Engineer: The target is the DUF5348 domain-containing protein from Alicyclobacillus.

Target sequence: MDGGEWLMKGHLEFSPLFGRWYFMNEETECPLHCGYAVELRVGDRYYPGRMEFCDEGWYVILQEDPRRRVSFVLKRKCTYAARLPW

Starting binder: SDKEVIKEVIKGIKEIIEEVKEFKKLGPSDKMKNLFFIKVISKFEKLLKKLYKYNPELVKKVLKVYREFIQKPIEYYDDVKDFLRKVIKILEN

Predicted structure:
Amino acid sequence: MDGGEWLMKGHLEFSPLFGRWYFMNEETECPLHCGYAVELRVGDRYYPGRMEFCDEGWYVILQEDPRRRVSFVLKRKCTYAARLPW
Amino acid sequence: SDKEVIKEVIKGIKEIIEEVKEFKKLGPSDKMKNLFFIKVISKFEKLLKKLYKYNPELVKKVLKVYREFIQKPIEYYDDVKDFLRKVIKILEN
């Protein structure tokens, strides 16, 4: 089964202890390293993106085109709706 | 005891290193490799959580190395093994 067709719904939360984000729902908890693919919900849509760490902060890179790079700042005290490939 | 938990964590990390070596031999796809690395990180973090209850200062030393590791893309088996071996050295001191 192609992992891209089965997406786990959940949330992103920050771990102050480990200094990184993790994905969680009722059944699972997955640490997310820099570079890991996620889908981030912004407004009413999910956007494919990639976890990134830079300048002491965490981001999701939503658009890689250098002419229109789009990044979403992950605020450590917030949670974000997200989906992971399963 | 503190010393017994440290020994148990070192054993667990050595077991993870062996799992990485065996998994590499299977020639997995990039997707399978990425999922496996998440499993490795999860097992490692569980070991650190256990140690934290007994020796939080030692865990803080390990976390400095861990944060550098997890804040960069994880693409290569050798980098994962090298990280885990660095942690063992810290725990053995």

Analyst: Every structure and binding outcome here is a computer prediction, not a measurement.

Engineer: In the first round, binder Tyr66 in helix 3 rests against target Phe18. Is binding impaired by Tyr66 to Ser?

Analyst: Yes, predicted binding is severely impaired, and no reliable pose emerges. Serine is probably too small to replace the ring's packing. The start remains the baseline.

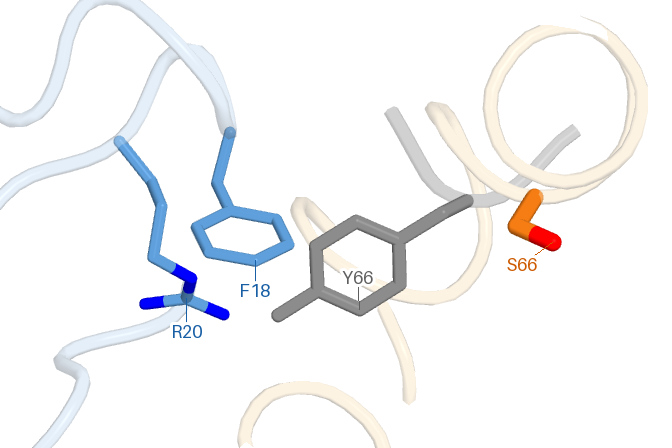
Binder Tyr66 to Ser, with the old side chain gray, the new one orange, and target Phe18 and Arg20 blue. Only one of the repeated predictions is pictured each time, with dashes for its possible hydrogen bonds; the discussion ignores those that don't recur across predictions.

Engineer: Binder Ile41 touches target Pro31 and His33; Ile70 meets Arg20, His33 and Cys34; Lys72 grazes Cys34; Lys24 has no stable contact. Your verdict on Lys24 to Glu, Ile41 to Ala, Ile70 to Val and Lys72 to Thr: tighter, looser or the same?

Analyst: Much tighter in the prediction, so this becomes the baseline. Ala41 keeps only target Pro31, Val70 adds Trp58, and Val70 and Thr72 make backbone hydrogen bonds to His33. Elsewhere, binder Ile38 reaches target Trp86, Glu45 hydrogen-bonds to Tyr22 and Tyr66 to Arg20, while Arg67 loses its bond to Pro16. Smaller side chains may let the helices settle closer, though no edit is isolated.

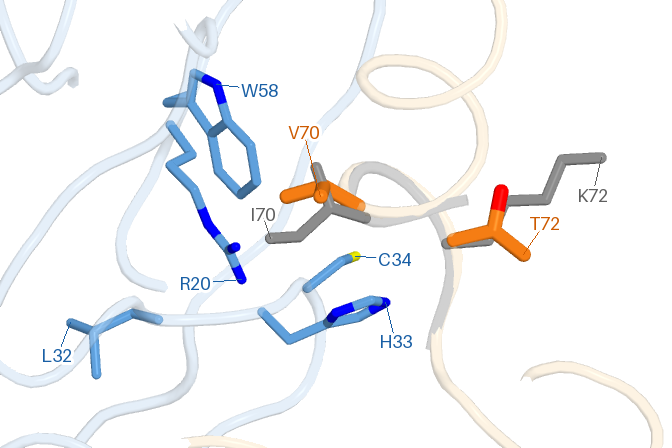
Binder Ile70 to Val and Lys72 to Thr beside target Arg20, His33, Cys34 and Trp58.

Engineer: Binder Glu45 in helix 2 touches target Phe18, forms a salt bridge with Arg20 and hydrogen-bonds to Tyr22. Estimate whether Glu45 to Trp improves, impairs or maintains binding.

Analyst: It likely impairs binding greatly, leaving the pose uncertain. A bulky, neutral ring cannot replace the charge pairing, which may explain it.

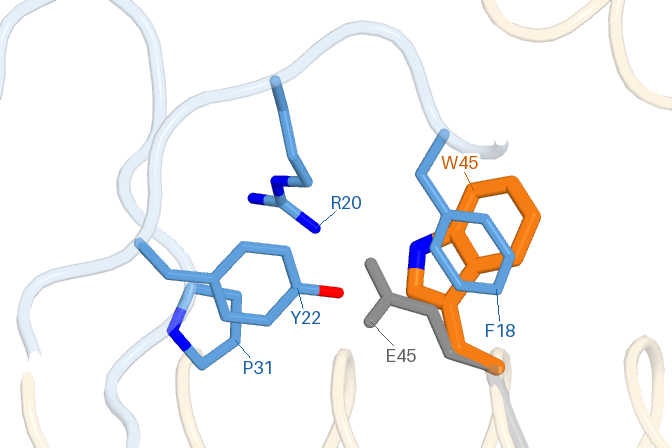
Binder Glu45 to Trp, overlaid on the earlier pose, near target Phe18, Arg20 and Tyr22.

Engineer: Binder Asn34 in helix 2 lies against target Tyr36. How does Asn34 to Thr affect the favourability of binding?

Analyst: Predicted favourability goes up, and the edit joins the baseline. Thr34 keeps target Tyr36 and adds Trp86; its methyl group plausibly suits these aromatic neighbours.

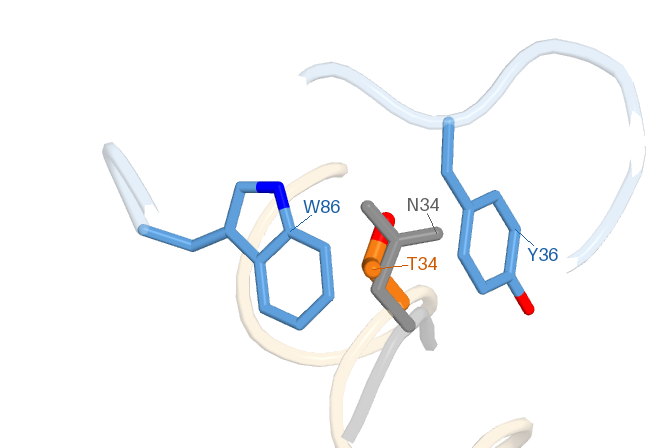
Binder Asn34 to Thr beside target Tyr36 and Trp86.

Engineer: Binder Phe37 skims target Tyr36, which Thr34 also touches, while Val70 and Thr72 engage His33. Do Thr34 to Ile, Phe37 to Tyr, Val70 to Ile and Thr72 to Lys damage the interface?

Analyst: Yes, binding likely suffers, so the baseline stays. The contacts hardly change and do not explain the decline.

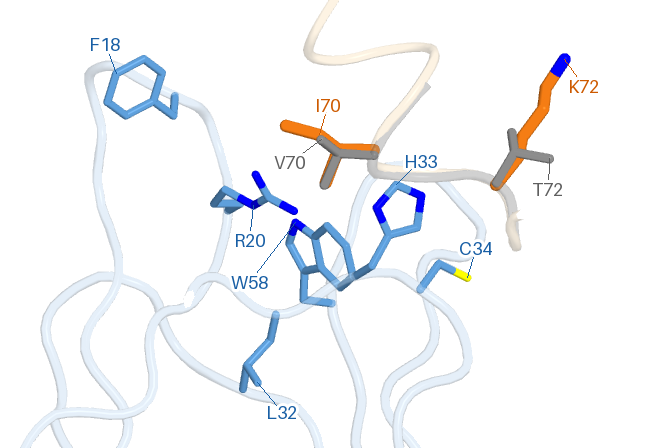
Binder Val70 to Ile and Thr72 to Lys near target Arg20, His33, Cys34 and Trp58.

Engineer: Binder Tyr66 contacts target Phe18 and Arg20, Gln71 meets Phe53, and loop residues Pro73 and Ile74 touch Cys34 and His33 respectively. Classify Tyr66 to Glu, Gln71 to Tyr, Pro73 to Phe and Ile74 to Leu: enhancing, neutral or detrimental?

Analyst: Strongly detrimental to predicted affinity, with no dependable pose. Losing the Tyr66 ring could contribute, as serine suggests.

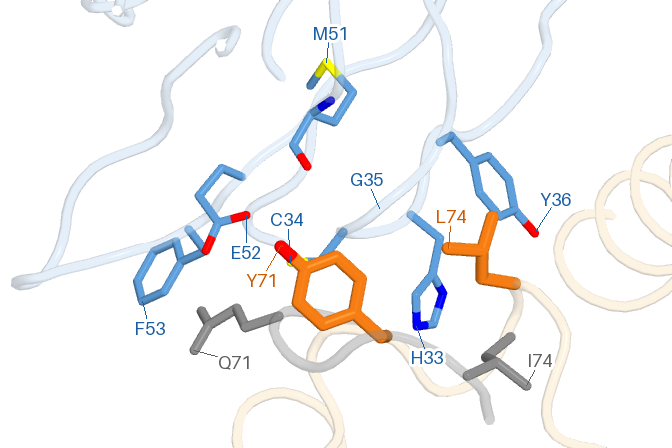
Binder Gln71 to Tyr and Ile74 to Leu, overlaid on the earlier pose, near target His33, Cys34 and Phe53.

Engineer: Binder Leu48 and Tyr66 press on target Phe18, and Phe69 and Val70 on His33. Is binding impaired by Leu48 to Met, Tyr66 to Trp, Phe69 to Gln and Val70 to Asn?

Analyst: Yes, heavily in the prediction, and the binder cannot be placed reliably. Polar replacements may weaken packing around target His33, but the effects are inseparable.

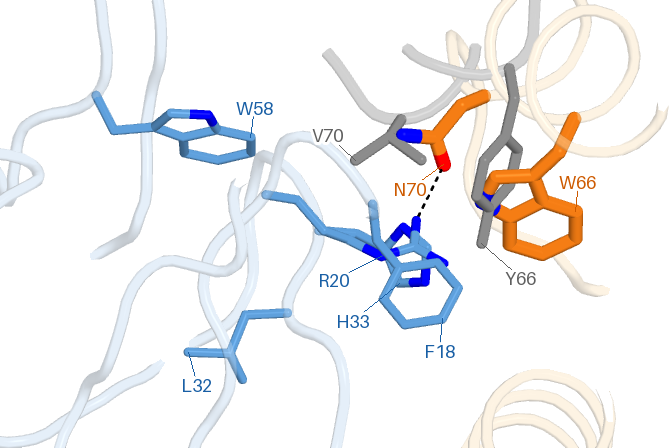
Binder Val70 to Asn and Tyr66 to Trp near target Phe18, Arg20, His33 and Trp58.

Engineer: Binder Ile38 covers target Cys30, Pro31, Tyr36 and Trp86; Glu45 and Val70 meet Arg20; Pro73 touches Cys34. Tighter, looser or the same with Ile38 to Phe, Glu45 to Ile, Val70 to Leu and Pro73 to Trp?

Analyst: Far looser, as modelled, without a trustworthy pose. Added bulk and removal of the salt bridge are both plausible causes.

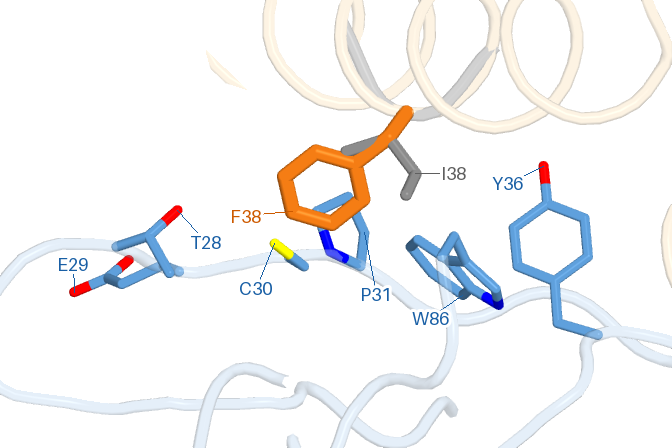
Binder Ile38 to Phe, overlaid on the earlier pose, near target Cys30, Pro31, Tyr36 and Trp86.

Engineer: Binder Lys31 in helix 2 leans on target Trp86, and Pro73 on Cys34. Would you estimate that Lys31 to Arg with Pro73 to Glu improves, impairs or maintains binding?

Analyst: It likely impairs binding. Arg31 adds a hydrogen bond to the target's Trp86 backbone, but Glu73 touches Gly35 instead of Cys34. Losing proline's rigidity may outweigh the new bond.

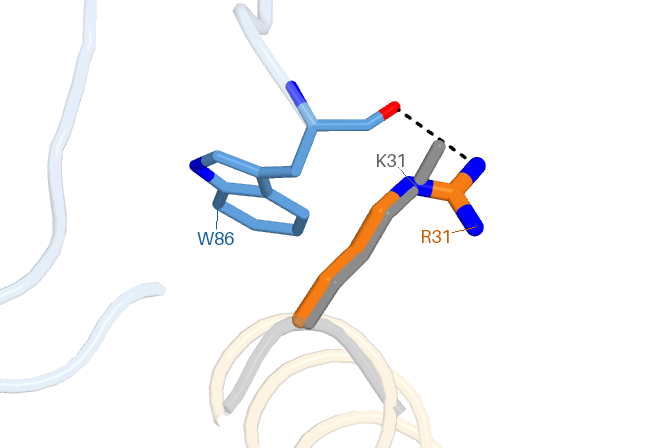
Binder Lys31 to Arg beside target Trp86.

Engineer: Binder Val70 nestles among target Arg20, His33 and Trp58, its backbone hydrogen-bonded to that of Cys34. What does Val70 to Trp do to the favourability of binding?

Analyst: Computed favourability drops sharply, and no convincing pose remains. Tryptophan probably overfills this site and disrupts the backbone pairing.

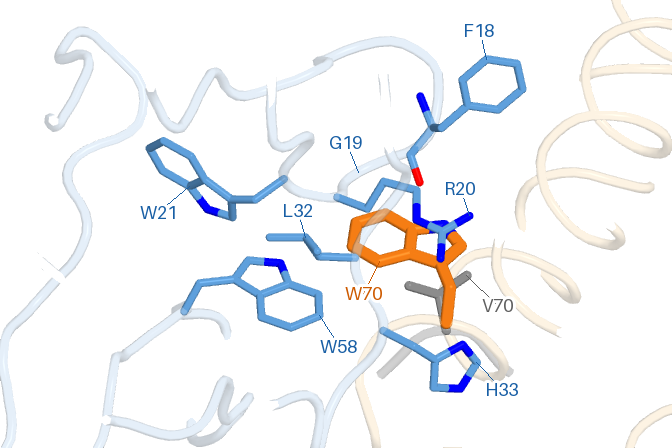
Binder Val70 to Trp, overlaid on the earlier pose, among target Arg20, His33 and Trp58.

Engineer: Binder Leu48 contacts target Phe18, and Ile74 contacts His33. Can you tell me whether Leu48 to Ser with Ile74 to Val damages the interface?

Analyst: Yes, binding likely suffers. Val74 retains target His33, but Ser48 only brushes Phe18, suggesting that lost hydrophobic cover is the cost.

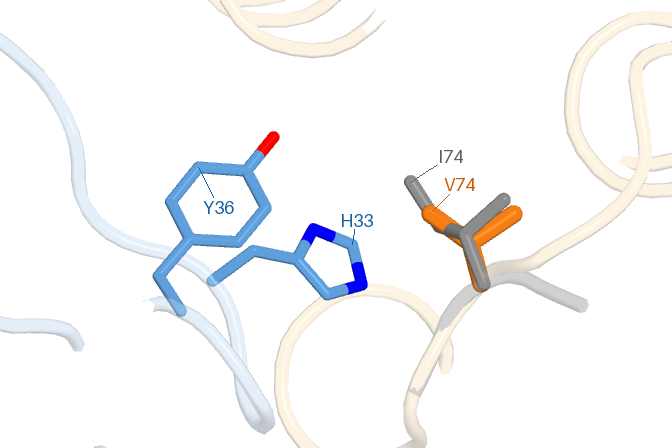
Binder Ile74 to Val near target His33 and Tyr36.

Engineer: Binder Lys31, Thr34 and Ile38 share target Trp86, while Ile74 meets His33. How would you classify Lys31 to Ile, Thr34 to Lys, Ile38 to Trp and Ile74 to Thr?

Analyst: Highly detrimental to modelled affinity. Trp38 reaches target Met8 and Leu84 but leaves Trp86, and the other new residues make only glancing contact. Binder Glu75 gains target Tyr36, while Phe69 loses its packing against His33. The large ring may push its neighbours off the surface.

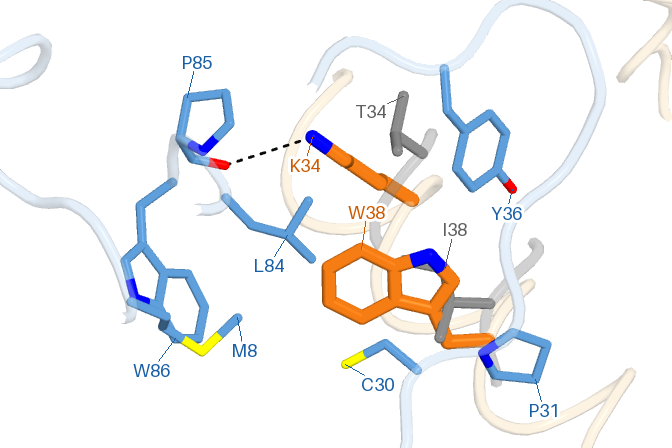
Binder Ile38 to Trp and Thr34 to Lys near target Met8, Tyr36, Pro85 and Trp86.

Engineer: Binder Phe37 grazes target Tyr36, and Leu63 in helix 3 sits against Leu17 and Phe18. Is binding impaired by Phe37 to Tyr with Leu63 to Glu?

Analyst: Yes, the predicted loss is large. Tyr37 packs against target Tyr36, and Glu63 trades Leu17 for a salt bridge with Arg20. However, binder Glu45, Lys49 and Tyr66 all lose target Phe18. The new charge may rearrange a patch better served by hydrophobic packing.

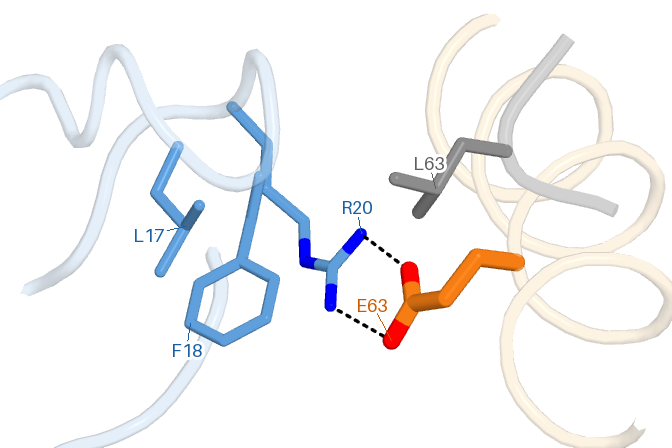
Binder Leu63 to Glu beside target Leu17, Phe18 and Arg20.

Engineer: Binder Lys31, Leu63, Gln71 and Pro73 touch target Trp86, Phe18, Phe53 and Cys34 respectively. Your verdict on Lys31 to Leu, Leu63 to Arg, Gln71 to Ala and Pro73 to Ala?

Analyst: Much looser binding is expected, with the pose unresolved. Charge at binder position 63 could be unwelcome, and the alanines offer less packing, but none is tested alone.

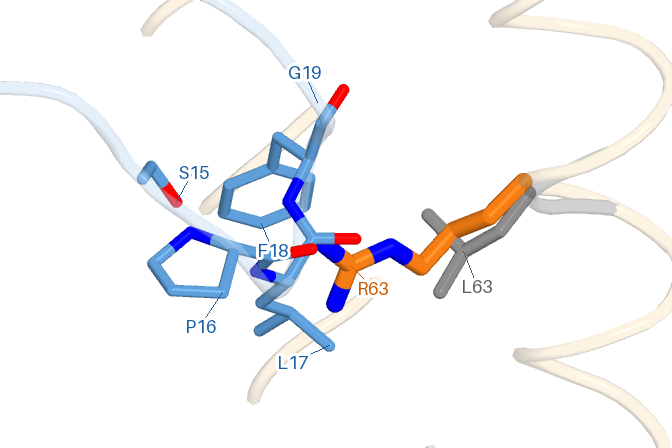
Binder Leu63 to Arg, overlaid on the earlier pose, near target Pro16, Leu17 and Phe18.

Engineer: Binder Ser42 skims target Glu29 and Pro31, while Glu45 engages Phe18, Arg20 and Tyr22. Estimate the effect of Ser42 to Ile with Glu45 to Ser.

Analyst: They likely impair binding severely. Ile42 settles on target Pro31, but Ser45 keeps only Phe18. Binder Tyr66 gains packing with target Arg20, and Arg67 loses Phe18. The extra packing probably cannot replace the glutamate's salt bridge and hydrogen bond.

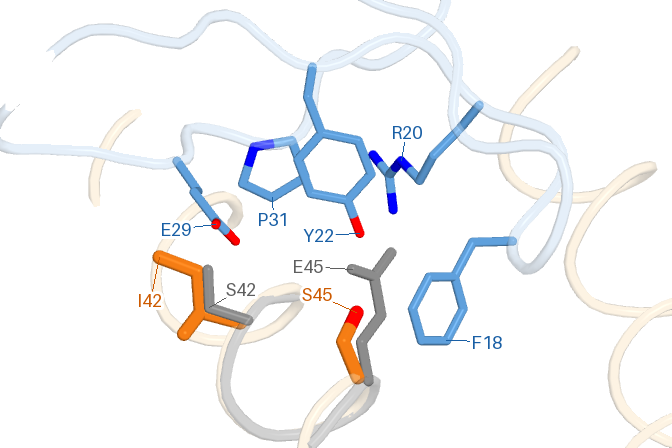
Binder Glu45 to Ser and Ser42 to Ile near target Phe18, Arg20, Tyr22 and Pro31.

Engineer: Binder Tyr66 lies on target Phe18 and hydrogen-bonds to Arg20; Pro73 meets Cys34. How does favourability respond to Tyr66 to Trp with Pro73 to Ile?

Analyst: It falls steeply in the prediction, with no credible pose. Tryptophan is larger and lacks tyrosine's hydroxyl, so an aromatic ring alone may not suffice, though losing proline could also matter.

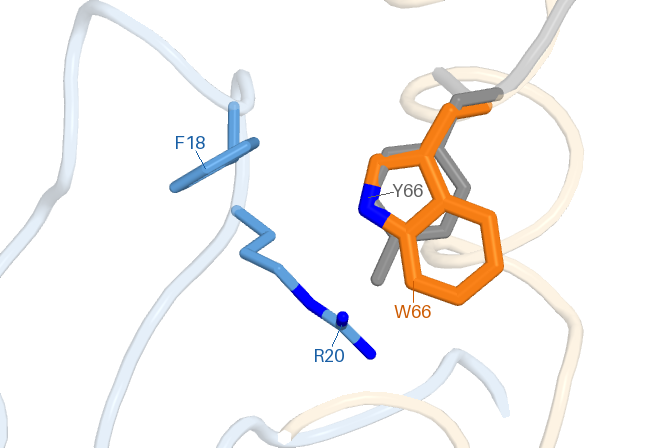
Binder Tyr66 to Trp, overlaid on the earlier pose, beside target Phe18 and Arg20.

Engineer: Binder Leu48 and Leu63 both touch target Phe18, and Leu63 also reaches Leu17. Does Leu48 to Ala with Leu63 to Trp damage the interface?

Analyst: Yes, binding likely suffers greatly. Trp63 keeps both partners, but Ala48 has no lasting contact. Bulk on helix 3 apparently cannot make up for a gap on helix 2.

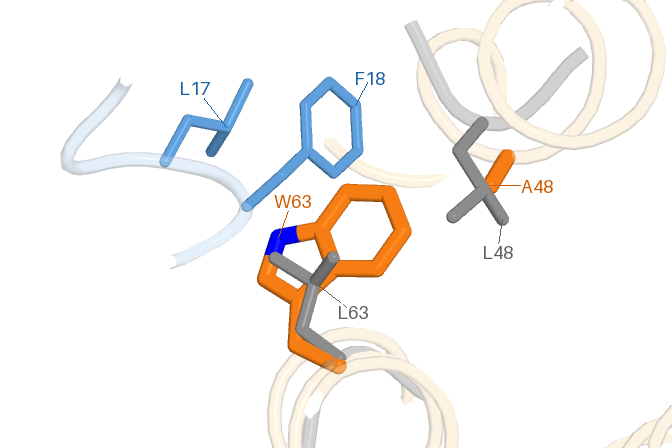
Binder Leu63 to Trp and Leu48 to Ala beside target Leu17 and Phe18.

Engineer: In helix 2, binder Leu35 brushes target Trp86, and Ile38 spans Cys30, Pro31, Tyr36 and Trp86. Classify this round, Leu35 to Arg with Ile38 to Val: enhancing, neutral or detrimental?

Analyst: Enhancing for predicted affinity, so both enter the baseline. Arg35 packs against target Trp86, while Val38 gives up only Tyr36. Arginine may form a cation–pi interaction with the ring, though neither edit can be credited alone.

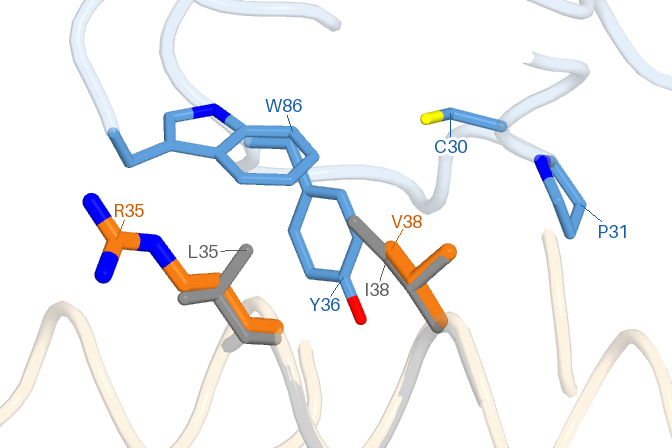
Binder Ile38 to Val and Leu35 to Arg near target Cys30, Pro31, Tyr36 and Trp86.

Engineer: Which design is best overall?

Analyst: This last baseline, which has a confidently modelled interface and is predicted to bind far better than the start. It carries Lys24 to Glu, Asn34 to Thr, Leu35 to Arg, Ile38 to Val, Ile41 to Ala, Ile70 to Val and Lys72 to Thr.

Final binder: SDKEVIKEVIKGIKEIIEEVKEFEKLGPSDKMKTRFFVKVASKFEKLLKKLYKYNPELVKKVLKVYREFVQTPIEYYDDVKDFLRKVIKILEN

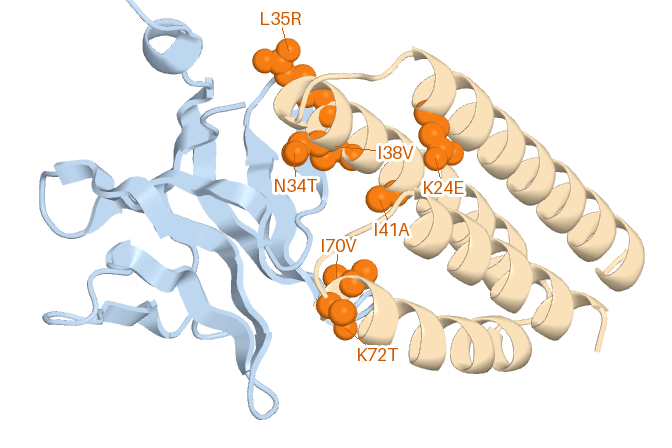
The final complex, with the target pale blue, the binder pale orange and side chains that differ from the start as orange spheres.

Engineer: What does this target want from a binder?

Analyst: The predictions favour hydrophobic cover for target Phe18 from binder Leu48, Leu63 and Tyr66, alongside an acidic Glu45 paired with target Arg20 and Tyr22. They favour a compact Val70 with Thr72, Pro73 and Ile74 along target His33 and Cys34, and small Val38 and Ala41 over target Pro31. Around target Trp86, they favour Thr34 and the long, basic Lys31 and Arg35.

They disfavour replacing binder Glu45 or Tyr66, shortening Leu48, charging position 63, and putting large rings at 38 or 70. The evidence is most direct at 34, 45, 66 and 70, where single edits isolate the effect; the rest is inferred from combinations.